Scientist: The target is a winged helix-turn-helix transcriptional regulator from Eubacteriales: MTQKNDFYDENAELLKALSNPTRLKIICLLSENKCNVVSIETSLGIKQSNISRQLFVLKSAGIVKGEREGNEIFYEIINEKVIRLVNCLEN

The starting binder is a nanobody, numbered sequentially along its chain: DVQLVESGGGLVQPGGSLRLSCAASESIVSIYSMAWYRQGPGEQRELVAVILRDGTPNYADSVKGRFTISRDNAKNMVYLLMSNLRPEDTAVYYCNRIQGRPWGQGTQVTVSS

In silico complex, binder last:
Amino acid sequence: MTQKNDFYDENAELLKALSNPTRLKIICLLSENKCNVVSIETSLGIKQSNISRQLFVLKSAGIVKGEREGNEIFYEIINEKVIRLVNCLEN
Amino acid sequence: DVQLVESGGGLVQPGGSLRLSCAASESIVSIYSMAWYRQGPGEQRELVAVILRDGTPNYADSVKGRFTISRDNAKNMVYLLMSNLRPEDTAVYYCNRIQGRPWGQGTQVTVSS
């Protein structure tokens, strides 16, 4: 499906989206379970505005998506490679 | 399913202290970030304290400076030390992994003037 050059370009962009300490913390948390922004803020001790900015980057890179559940939006990792990368970094 | 057993709740006067304990039936405390939630009468369950996998604790603003979360990985236990308790802290307290299921029975904390 993906040309060979697209493979390197796509994965370089993926790794670039992960190359930020706050985005890594968010991804590590979401690897445990999906979370809404309030839970991410409380869990990481990082202000909601920063969390929202980083979630925008992760969404734009195709790493997470948000889905509405009742009155809240829950974010989850949708890229299986990212889940495996986080597990590798932590083991 | 992991079973979670909360204990240590009770009746205290305002300004008092309690220490809650949580025993998990499986070795999850060292693997996952662990959290305390509470649910007051007629209210939704709210996250009040988290201890991340790396040991970093974080708190909701409503309890910051009064509550301390900790864990003992070897005993598979999570704790919540509550100080300077207020009537608005009255709730059933639950432990779990973040957004985890199922819930335990919880432990009732009642702060009465």

Where do they meet?

Colleague: The site spans the target's helical C28, L29, S31, E32, S39, T42, S43, L44 and E90, loop residues N33 to N36 and G45, and strand residue F74. The nanobody brings Y32 and S33 from CDR1, V50, L52, R53 and N58 from CDR2, R97 and Q99 from CDR3, and framework L47. All structures and changes in binding here are predicted, not measured. Each variant is compared with the template, the best design so far.

Scientist: Is the binder substitution G100->S harmful or helpful to the complex?

Colleague: Roughly neutral, by prediction. Glycine and serine at this CDR3 position both just graze the target's N33, so the hydroxyl appears to add nothing. The template stays.

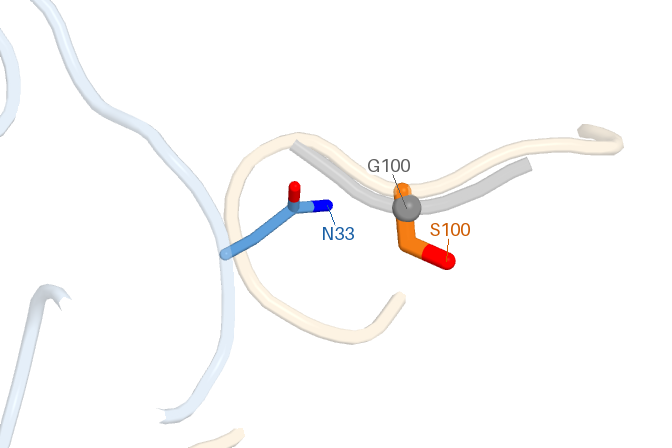
G100->S beside the target's N33, with the old side chain gray, the new one orange and target residues blue. In every panel, a dashed line is a polar contact in that particular model; only those that persist from model to model count as bonds in the text.

Scientist: Gain, loss or no change from V50->T?

Colleague: A predicted loss, so valine stays. Both residues rest against the target's S43, so the contacts alone don't explain it. Threonine swaps a methyl for a hydroxyl, which may be costly to bury.

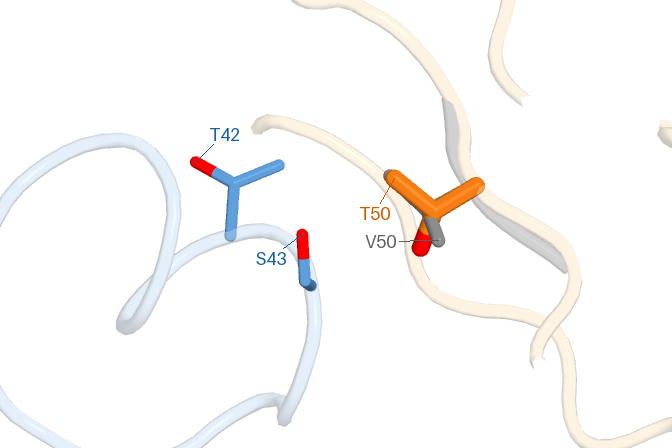
V50->T near the target's T42 and S43.

Scientist: How does L52->K change binding?

Colleague: It sharply erodes predicted binding. Leucine lies against the target's L44, whereas the lysine variant has no reliable placement. A charge probably suits that hydrophobic contact poorly.

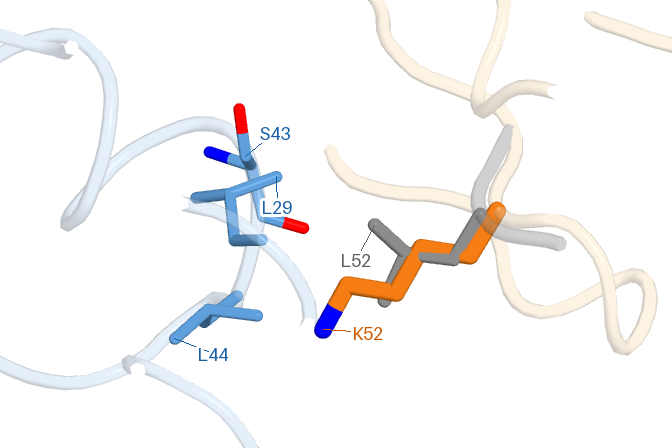
L52->K overlaid on the template's pose, with the target's L29, S43 and L44.

Scientist: What would you expect S33->H to do to binding strength?

Colleague: Probably weaken it greatly. The binder's serine hydrogen-bonds to the target's E32 through both backbone and side chain. With histidine, the complex becomes uncertain, perhaps because the ring needs too much room.

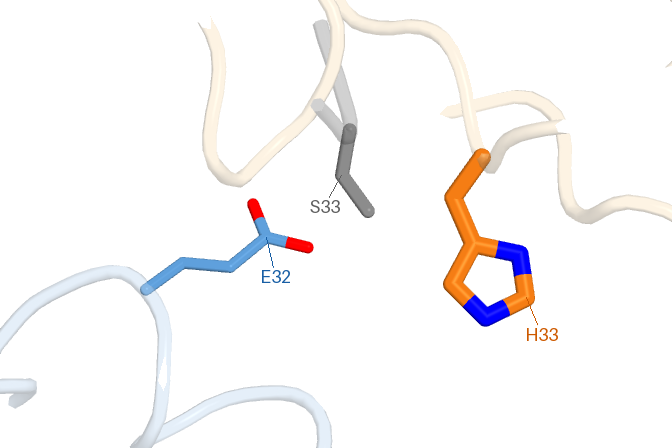
S33->H beside the target's E32.

Scientist: Does N58->D harm or help?

Colleague: It is predicted to harm, badly. Asparagine hydrogen-bonds to the backbone of the target's S43 and nestles against S43, L44 and G45. Aspartate gives no dependable pose. It has a similar shape but cannot donate that kind of bond to a carbonyl, a likely reason.

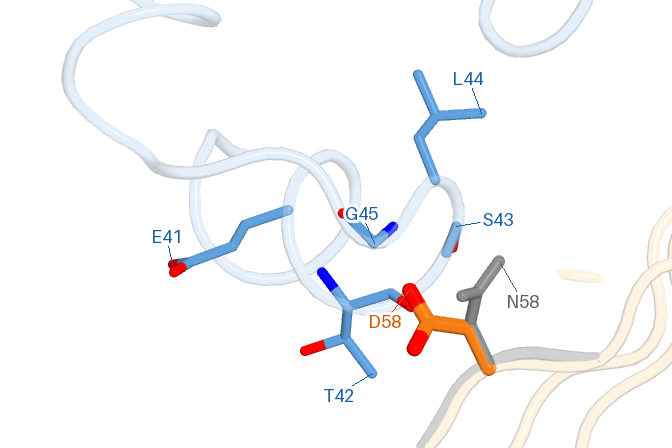
N58->D overlaid on the template's pose, along the target's E41 to G45.

Scientist: Is S33->Y a gain, a loss or no change?

Colleague: A large computed loss, with no convincing complex. Tyrosine keeps a hydroxyl but holds it at the end of a bulky ring, presumably too far out to reproduce serine's bond to the target's E32.

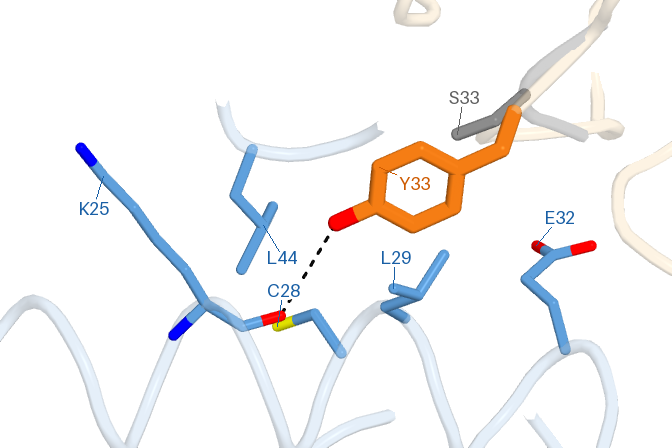
S33->Y among the target's K25, C28, L29, E32 and L44.

Scientist: Briefly, what does R53->E do?

Colleague: It severely erodes modelled binding. Arginine forms salt bridges with the target's E32 and E90 and a hydrogen bond to the backbone of C28. The glutamate variant cannot be placed with confidence, plausibly because attraction to those two acids becomes repulsion.

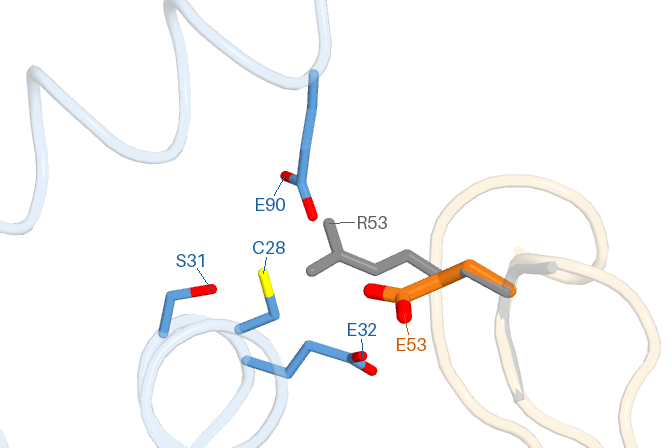
R53->E overlaid on the template's pose, with the target's C28, S31, E32 and E90.

Scientist: What do you expect of V50->D?

Colleague: Probably much weaker binding. Valine's contact with the target's S43 gives way to an uncertain pose. Taken with threonine, this suggests the position prefers a nonpolar side chain and tolerates charge even less than a hydroxyl.

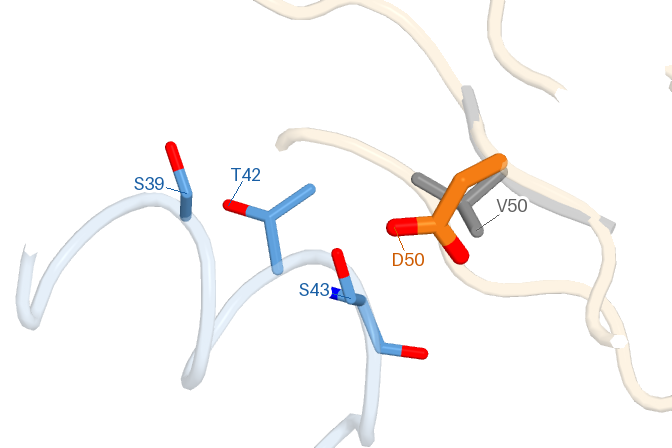
V50->D overlaid on the template's pose, with the target's S39, T42 and S43.

Scientist: Harmful or helpful: S33->N?

Colleague: Very harmful in the prediction, which settles on no clear pose. Asparagine can form hydrogen bonds, so polarity alone seems insufficient. Serine's small size and short reach to the target's E32 probably matter.

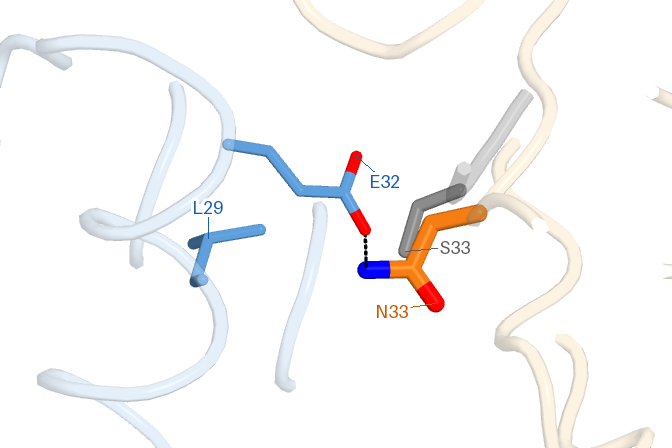
S33->N near the target's L29 and E32.

Scientist: Gain, loss or no change from L52->Q/I98->K?

Colleague: A large predicted loss, with no trustworthy complex. L52 meets the target's L44, while I98 in CDR3 brushes its L29, N33, C35 and S43. Both substitutions put polar groups near hydrophobic surface, but their effects can't be separated. The starting design remains the template.

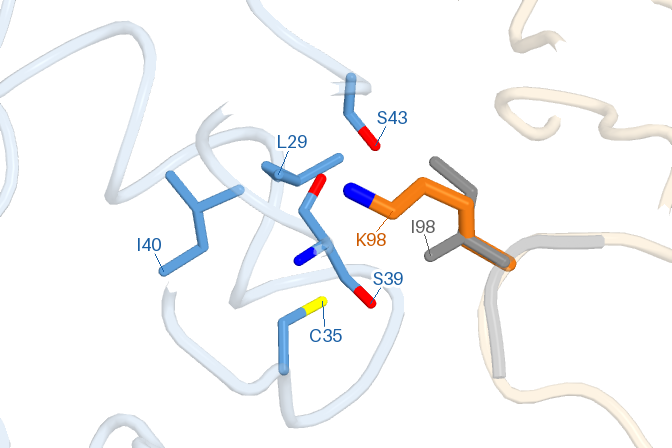
I98->K overlaid on the template's pose, with the target's L29, C35, S39, I40 and S43.

Scientist: How does I98->V/Q99->D change binding?

Colleague: It boosts predicted binding, and this variant becomes the template. Where isoleucine only brushed the target, valine packs against its L29 and C35 and makes a backbone hydrogen bond to N33. Aspartate keeps glutamine's hydrogen bonds to the target's N33 and S39 and its contact with C35. It gives up packing on N33 but adds contact with F74 and a hydrogen bond to the N36 backbone. Elsewhere, the binder's N58 loses touch with the target's L44. The shorter side chains may let CDR3 sit closer, though neither can take the credit alone.

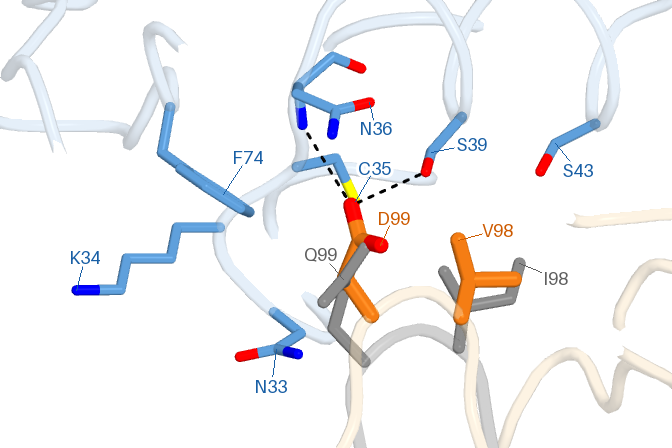
I98->V/Q99->D with the target's N33 to N36, S39, S43 and F74.

Scientist: What would S33->K/D99->Q do to binding strength?

Colleague: Probably weaken it greatly, as no reliable pose emerges. It removes the serine that bonds to the target's E32 and the aspartate that reaches its N36 backbone. Glutamine was compatible with the starting complex, so I suspect the lysine, despite a charge that complements E32, but this variant doesn't isolate it.

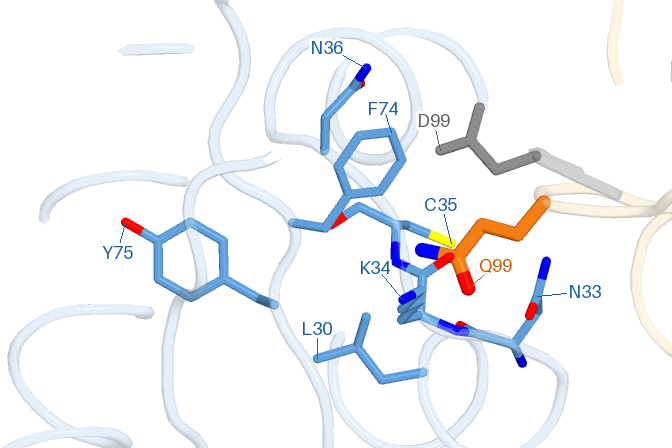
D99->Q overlaid on the template's pose, with the target's L30, N33 to N36, F74 and Y75.

Scientist: Is V98->H harmful or helpful?

Colleague: Strongly harmful, by prediction. Valine fits against the target's L29 and C35, while histidine leaves the placement unresolved. A larger, more polar ring probably fits that nonpolar patch badly.

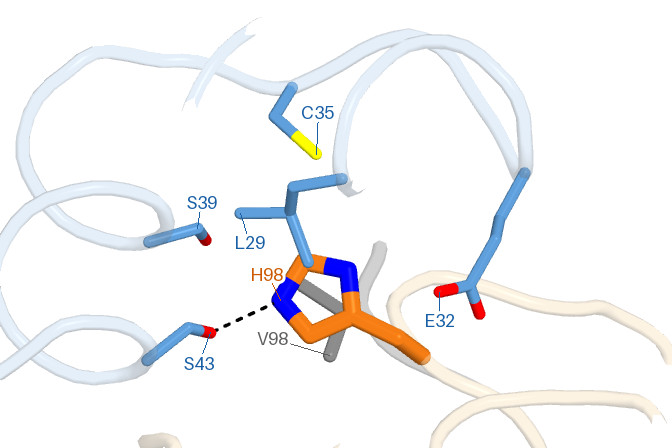
V98->H among the target's L29, E32, C35, S39 and S43.

Scientist: Gain, loss or no change from L52->W?

Colleague: A large modelled loss. The template's leucine sits against the target's S43 and L44, and tryptophan yields no credible complex. Together with the lysine result, this suggests the position needs moderate size as well as hydrophobicity.

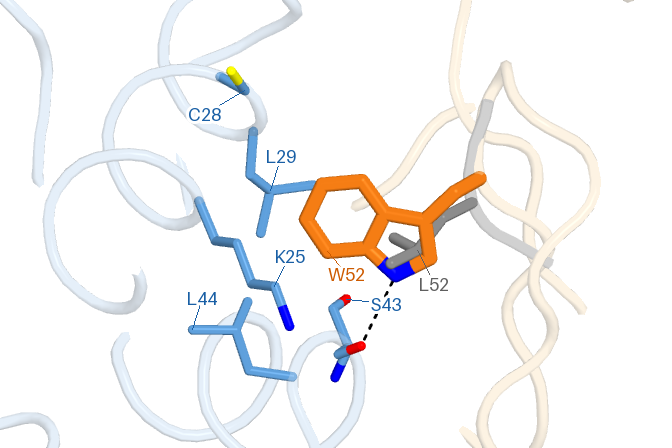
L52->W among the target's K25, C28, L29, S43 and L44.

Scientist: What does S33->N/D99->E do?

Colleague: It deeply erodes predicted binding. Serine's bonds to the target's E32 and aspartate's to its N33, N36 and S39 give way to an uncertain complex. S33->N did comparable damage alone, so this says little about glutamate at 99.

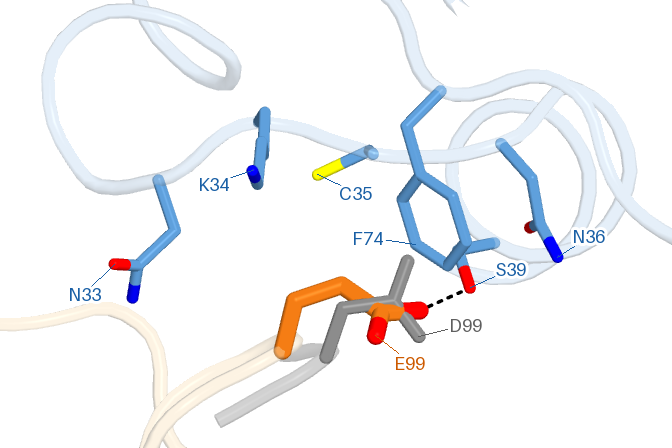
D99->E with the target's N33 to N36, S39 and F74.

Scientist: What would you expect from G100->V?

Colleague: Probably stronger binding, and it becomes the template. Valine packs against the target's N33, which glycine hardly reached. The binder's R97 picks up a hydrogen bond to the target's E32 backbone, as in the starting design, while V98 loses its backbone bond to N33. The branched side chain may supply contact that serine could not, although serine was tried on the earlier template.

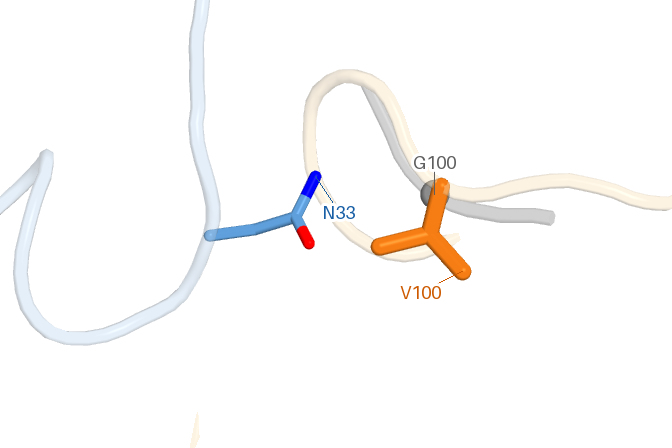
G100->V beside the target's N33.

Scientist: Which design is best overall?

Colleague: The one carrying I98->V/Q99->D/G100->V, predicted to bind far better than the start, with a confidently modelled interface: DVQLVESGGGLVQPGGSLRLSCAASESIVSIYSMAWYRQGPGEQRELVAVILRDGTPNYADSVKGRFTISRDNAKNMVYLLMSNLRPEDTAVYYCNRVDVRPWGQGTQVTVSS

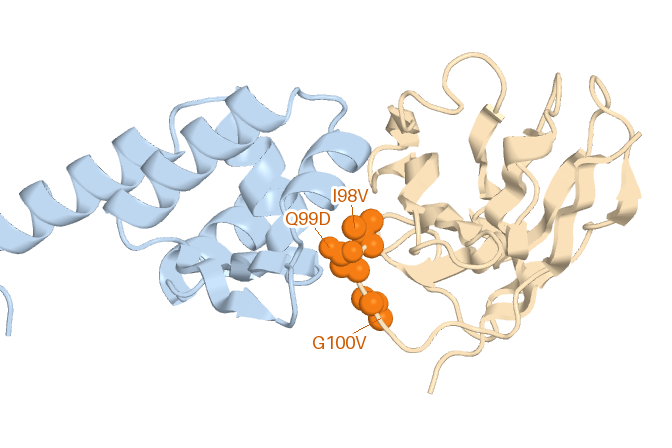
The final complex, with the target pale blue, the binder pale orange and side chains that differ from the start as orange spheres.

Scientist: So what does this target want from a binder?

Colleague: The predictions favor small, hydrogen-bonding S33 and positive R53 facing the target's E32, with R53 also pairing with E90. Along the target's S43 to G45, they favor nonpolar V50, medium-sized hydrophobic L52 and the neutral amide of N58. The binder's Y32, L47 and R97 also make contact but were never varied.

In CDR3, they favor compact V98 together with D99, which hydrogen-bonds to the target's N33, N36 and S39, plus V100 against N33. They argue against larger residues at 33, polarity at 50, charge or great bulk at 52, acids at 53 or 58, and a bulky polar side chain at 98.